The target is the bacterial ATP-dependent Clp protease adapter protein ClpS.

Target sequence: MGQSATEVALPEVDKDAETKSREELDPGYLVVCWNDPVNLMSYVTLVFQKVFGWPRQKAERHMLEVHEKGKSVLVRETLERAEFYVHQLQHYRLQATLERAED

Starting nanobody, numbered sequentially along the chain: QVQLQESGGGLVQPGGSLRLSCAASGSISSFNIVGWYRQAPGKQREQVATIISGRPPYYADSVKGRFTISRDNAKNTVYLQMNSLKPEDTAVYYCNAFRPSSGGLFDDSWGQGTQVTVSS

Backbone model:
Amino acid sequence: MGQSATEVALPEVDKDAETKSREELDPGYLVVCWNDPVNLMSYVTLVFQKVFGWPRQKAERHMLEVHEKGKSVLVRETLERAEFYVHQLQHYRLQATLERAED
Amino acid sequence: QVQLQESGGGLVQPGGSLRLSCAASGSISSFNIVGWYRQAPGKQREQVATIISGRPPYYADSVKGRFTISRDNAKNTVYLQMNSLKPEDTAVYYCNAFRPSSGGLFDDSWGQGTQVTVSS
């Protein structure tokens, strides 16, 4: 009985399981905030700071993108984390969506 | 609007521990974001630790593994356990609670701050 049979079985099982787990854990989802003229620019900036822990300058840059370009991609995350951020932004009455990134 | 009051600051030697408390004048259970911030002299206020309801707490890289944030909604209190303190942790520490308010407004409540000094 050779040792080659033992070695072959272990690597193949690990590869399949890792591939599925990596796809679910890959940060391939975008959190997007859309322009909404009802919300003040200063409010949008504050919410970005609180939800993402951003310094004011970064939050203002994204707010200006929303205001001037109609939307801003805020972060790229795993599915679970992106869903969480979308829910938080919607809780604060911002127009946010989840999108799969196209690489 | 909720009034927040910090306590538990003081002078401690490097490697020591302190537990900060933030007592709220009313219910904090509706504040989905609570946290601790700090400001050292001549520096901008920075986030230290934050709880957003529904996920594990966030920690700044400089304090991860040494600080633990928690909240006790029954006591209307937010805590910061600070272990393995370093001189770089010297700052005024501020408690913050944030939520949307009725009528389309928001509530961004801050405490007055408590001094933490880490010195030999």

All structures here are computed, and the effect of each replacement is inferred from the modelled interface, not measured.

The first round puts valine in place of Arg99, a CDR3 residue that only grazes the target's Tyr92. The predicted effect is strongly negative, and the starting design remains the parent sequence. The variant cannot be placed reliably on ClpS. So faint a contact does not explain this, though the arginine may help shape the loop.

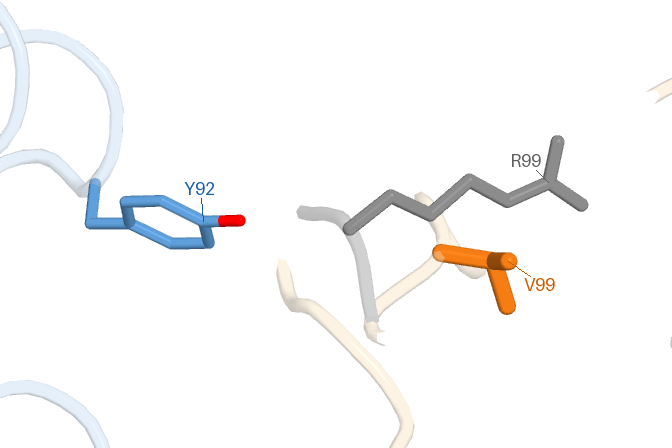
Valine in place of Arg99, overlaid on the parent's pose near target Tyr92, with the old side chain gray, the new one orange and target residues blue. Only one of the repeated predictions is pictured each time, with dashes for its possible hydrogen bonds; a bond that most other predictions lack is treated as absent in the text.

The next round combines asparagine in place of Ile52 with threonine in place of Ser53, both in CDR2. The isoleucine rests against the target's Val51, Phe84 and Gln88, while the serine just brushes the last two. The pair is predicted to strengthen binding greatly, and this becomes the parent sequence. Asn52 stays against Phe84 and hydrogen-bonds to Gln88 and the Val51 backbone, while Thr53 skims Phe84. Elsewhere, the binder's Ile33 meets Val51, its Arg55 meets Arg81, and its Asn32 loses a hydrogen bond to Gln88. An amide plausibly suits the polar groups beside this greasy patch, but neither replacement can be credited alone.

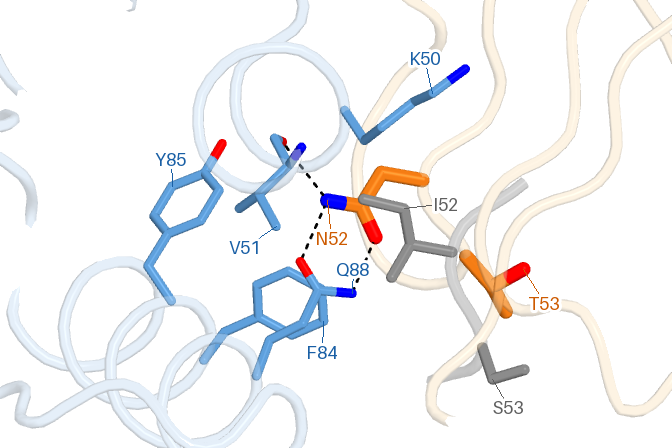
Asparagine in place of Ile52 and threonine in place of Ser53, with target Lys50, Val51, Phe84, Tyr85 and Gln88.

Glycine in place of Asn52 then removes the side chain that sits among the target's Val51, Phe84 and Gln88. This ranks far lower than the parent sequence and is dropped. No dependable complex emerges, probably because glycine offers no side-chain hydrogen bonds and loosens the loop.

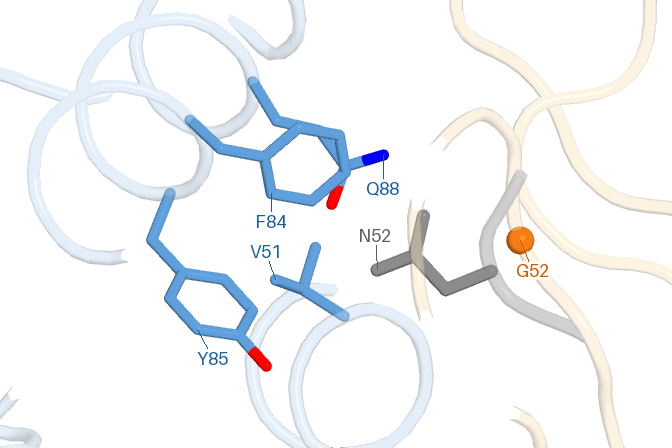
Glycine in place of Asn52, overlaid on the parent's pose, with target Val51, Phe84, Tyr85 and Gln88.

Another round pairs valine in place of Gly54 with asparagine in place of Phe106. The CDR2 glycine has only a glancing contact with the target's Phe84, whereas the CDR3 phenylalanine lies against its Tyr43 and Leu46. Together they are predicted to be very harmful, and neither is kept. The binding mode becomes uncertain. Valine could strain the turn and asparagine could forfeit hydrophobic contact, but their effects cannot be separated.

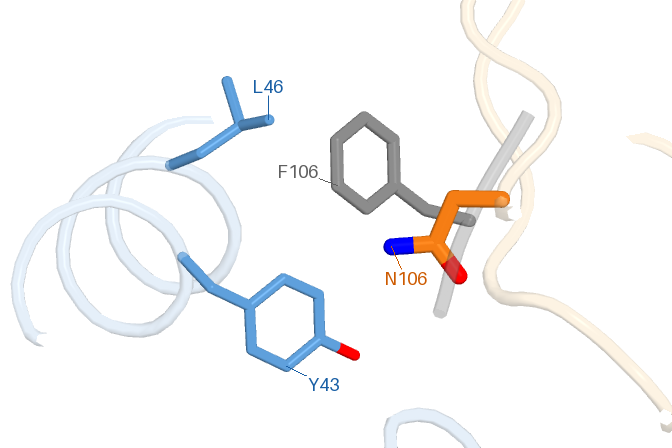
Asparagine in place of Phe106, overlaid on the parent's pose, with target Tyr43 and Leu46.

Methionine in place of Ser101 alters a CDR3 residue at the very edge of contact with the target's Arg93. It is predicted to weaken binding, so serine stays. The methionine finds no consistent partner on ClpS and may simply leave a greasy chain exposed to water.

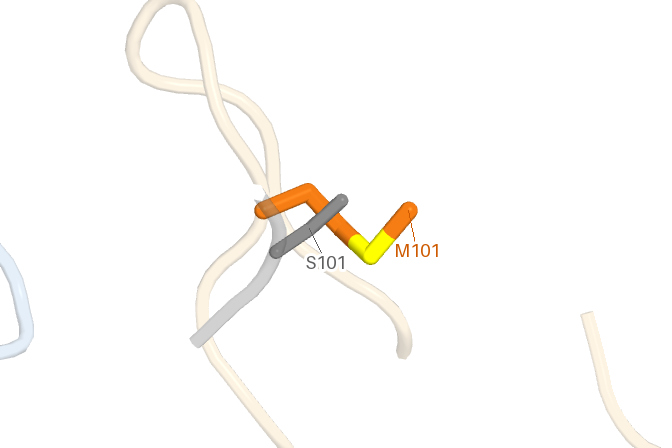
Methionine in place of Ser101, with no target residue near enough to draw.

Back in CDR2, proline goes in place of Thr53, which lightly brushes the target's Phe84. The predicted effect is strongly negative and the parent sequence stands. The variant's position on ClpS is unresolved. Proline restricts the backbone and lacks an amide hydrogen, which may distort the turn next to Asn52.

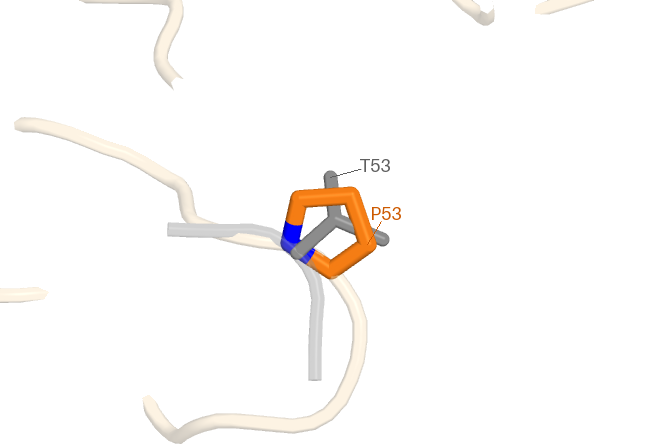
Proline in place of Thr53, overlaid on the parent's pose, with no target residue near enough to draw.

The following round tries glycine in place of Pro100, whose ring nestles against the target's His91 and Tyr92. The variant ranks much lower and is set aside. It yields no trustworthy pose. Proline likely supplies both a compact surface for the aromatic rings and stiffness for CDR3, and glycine supplies neither.

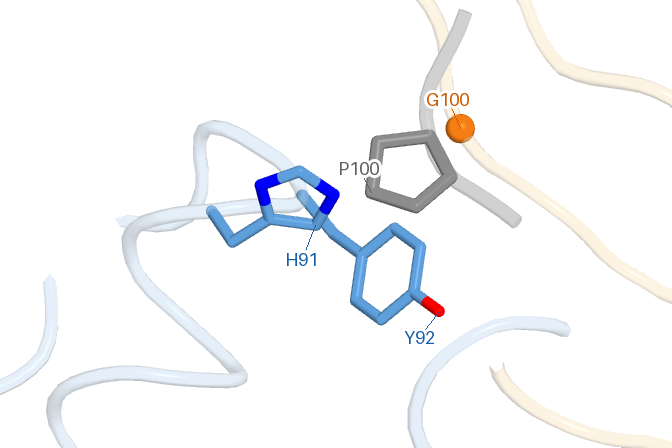
Glycine in place of Pro100, with target His91 and Tyr92.

Serine in place of Thr53 comes next, together with tyrosine in place of Pro100. The threonine is marginally in contact with the target's Phe84, and the proline leans on His91 and Tyr92. This combination is predicted to impair binding severely and is not carried forward. Again the docking is uncertain. Losing the proline is a reasonable suspect given the glycine result, but the serine may contribute too.

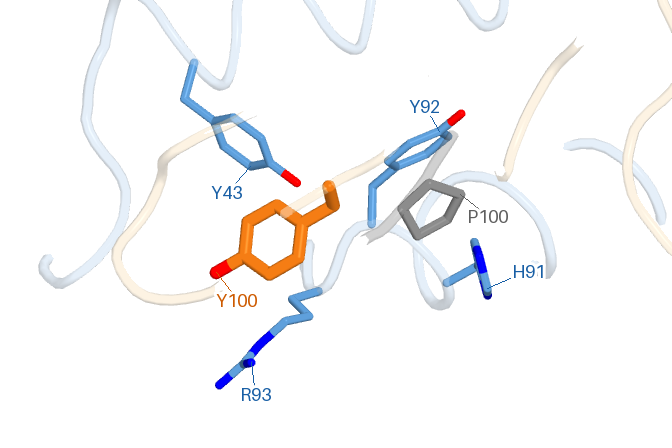
Tyrosine in place of Pro100, with target Tyr43, His91, Tyr92 and Arg93.

Isoleucine in place of Arg55 changes a CDR2 residue that lies along the target's Arg81, Phe84 and Tyr85, its positive charge close to that of Arg81. The replacement is predicted to be helpful and joins the parent sequence. Isoleucine touches the same residues without the charge. The gain probably comes from relieving repulsion while keeping a nonpolar surface against the rings and the arginine's hydrocarbon stem.

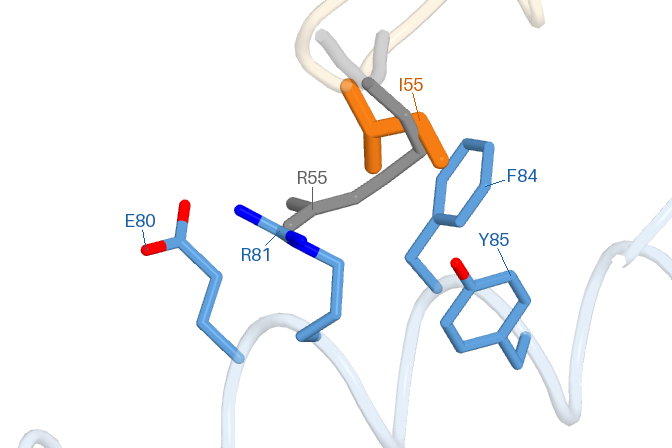
Isoleucine in place of Arg55, with target Glu80, Arg81, Phe84 and Tyr85.

Next door, tyrosine goes in place of Gly54, which scarcely reaches the target's Phe84. Binding is predicted to weaken sharply, and glycine is retained. Tyr54 contacts Arg81, Phe84 and Tyr85 and makes a backbone hydrogen bond to Tyr85, but the nanobody sits in a different pose. The original arrangement may have no room for a side chain here, so the new contacts need not be a net gain.

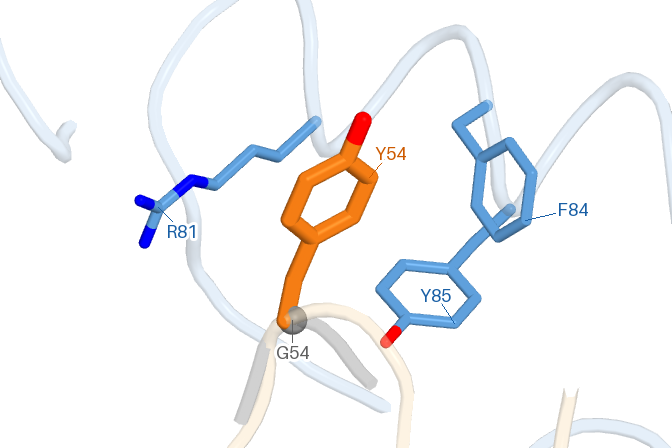
Tyrosine in place of Gly54, with the parent overlaid on the new pose beside target Arg81, Phe84 and Tyr85.

In CDR3, methionine goes in place of Leu105, a residue in slight contact with the target's Arg93. It is predicted to be harmless but of no clear benefit, so the parent sequence is unchanged. Met105 hydrogen-bonds to Arg93 through its backbone. That bond needs no particular side chain, and these similarly sized hydrophobic residues seem interchangeable here.

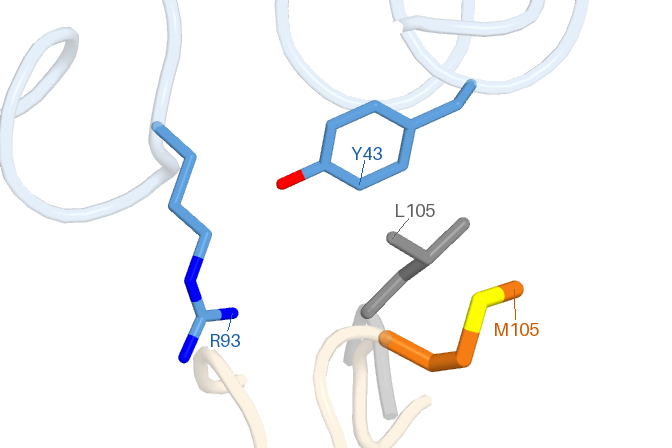
Methionine in place of Leu105, with target Tyr43 and Arg93.

Lysine in place of Thr53 revisits the residue at the fringe of the target's Phe84. This design ranks lower and is discarded. Lysine makes the same faint contact, so the contacts do not account for the drop. Threonine may support the local backbone better than either lysine or proline.

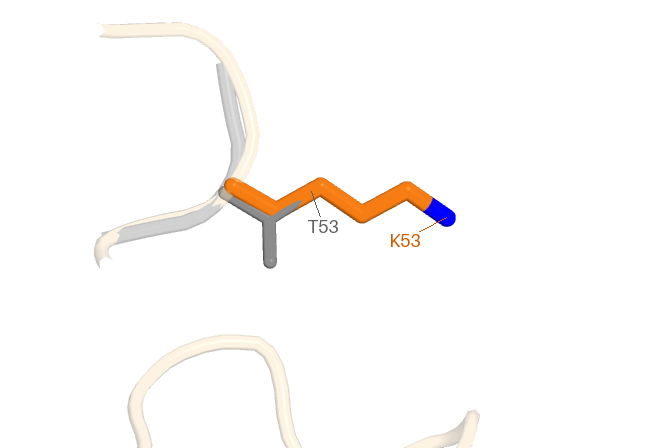
Lysine in place of Thr53, with the parent overlaid on the new pose and no target residue near enough to draw.

A further round puts arginine in place of Asn52, which touches the target's Phe84 and hydrogen-bonds to Gln88 and the Val51 backbone. The replacement is predicted to be very harmful and is not adopted. Arginine lies against Val51 and keeps that backbone bond, but loses Phe84 and Gln88. Other contacts shift: the binder's Asn32 bonds to His91, its Gln47 leaves Gly53 for the Gln49 backbone, and its Pro56 takes over from Ile55 against Arg81. The long side chain appears not to fit the asparagine's site.

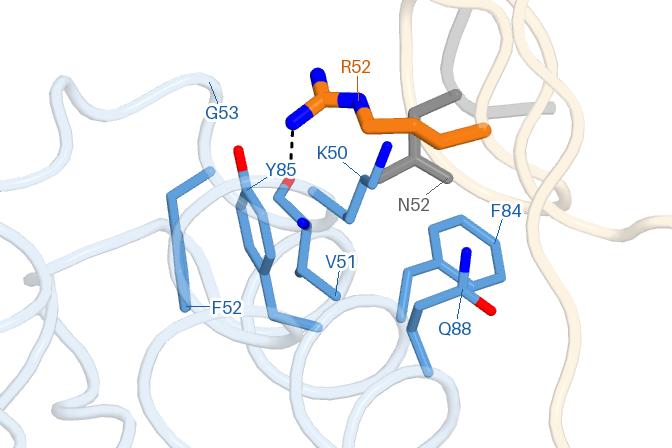
Arginine in place of Asn52, with target Lys50, Val51, Phe52, Gly53, Phe84, Tyr85 and Gln88.

Threonine in place of Asn52 offers a small polar alternative at the same site between the target's Val51, Phe84 and Gln88. It ranks far below the parent sequence, which keeps its asparagine. No convincing complex is modelled. Polarity alone seems insufficient, and bridging Val51 and Gln88 probably takes the reach and geometry of the amide.

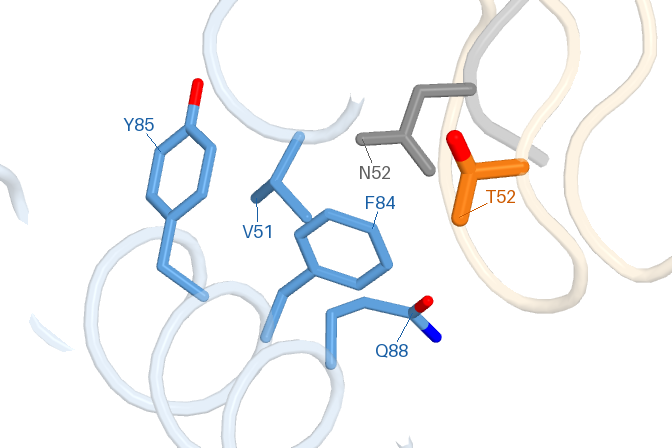
Threonine in place of Asn52, with target Val51, Phe84, Tyr85 and Gln88.

Leucine in place of Phe98 changes a CDR3 residue tucked against the target's Leu46, Lys50 and Tyr92. The predicted effect is large and negative, and phenylalanine stays. The variant has no well-defined position on ClpS. Leucine is also hydrophobic, but it may be unable to span these residues as a broad, flat ring does.

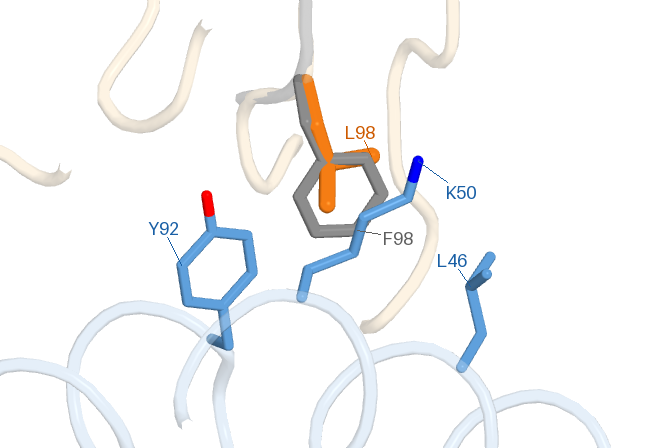
Leucine in place of Phe98, overlaid on the parent's pose, with target Leu46, Lys50 and Tyr92.

Glutamate in place of Asp108 lengthens the CDR3 side chain that forms a salt bridge with the target's Lys50. It is predicted to improve binding and enters the parent sequence. The salt bridge persists, while the binder's Asn32 no longer rests against Tyr92, though it still hydrogen-bonds to it. No new contact explains the gain, but the extra methylene may let the charges pair more comfortably.

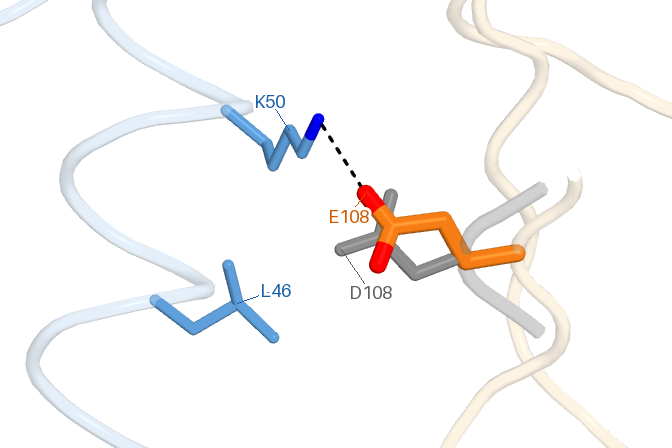
Glutamate in place of Asp108, with target Leu46 and Lys50.

The best design overall carries Asn52, Thr53, Ile55 and Glu108. It ranks far higher than the starting nanobody, and its interface is predicted with confidence.

Final sequence: QVQLQESGGGLVQPGGSLRLSCAASGSISSFNIVGWYRQAPGKQREQVATINTGIPPYYADSVKGRFTISRDNAKNTVYLQMNSLKPEDTAVYYCNAFRPSSGGLFDESWGQGTQVTVSS

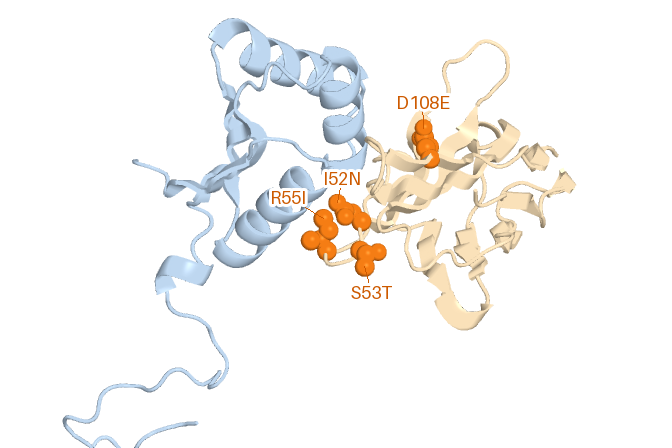
The final complex, with ClpS pale blue, the nanobody pale orange and side chains that differ from the start as orange spheres.

On this largely helical face of ClpS, the predictions favor a closely fitted mix of nonpolar and polar side chains. In CDR2, they favor asparagine at 52 to link the target's Val51 backbone and Gln88, and an uncharged hydrophobic residue at 55 against Arg81, Phe84 and Tyr85. Threonine at 53 and glycine at 54 are preferred despite minimal contact. The binder's Tyr58, never varied, adds hydrogen bonds to Tyr85 and the Val51 backbone.

In CDR3, the predictions favor an aromatic ring at 98 against the target's Leu46, Lys50 and Tyr92, proline at 100 against His91 and Tyr92, and an acid at 108, preferably glutamate, facing Lys50. That lysine also hydrogen-bonds to the binder's Tyr37 and Asn96. Phe106 covers the target's Tyr43 and Leu46, though it was never changed alone, and position 105 accepts leucine or methionine.

The predictions argue against positive charge beside the target's Arg81, bulk at binder position 54, and glycine, threonine or arginine at 52. They also caution against treating lightly contacting loop residues, such as Thr53, Arg99 and Ser101, as free to change.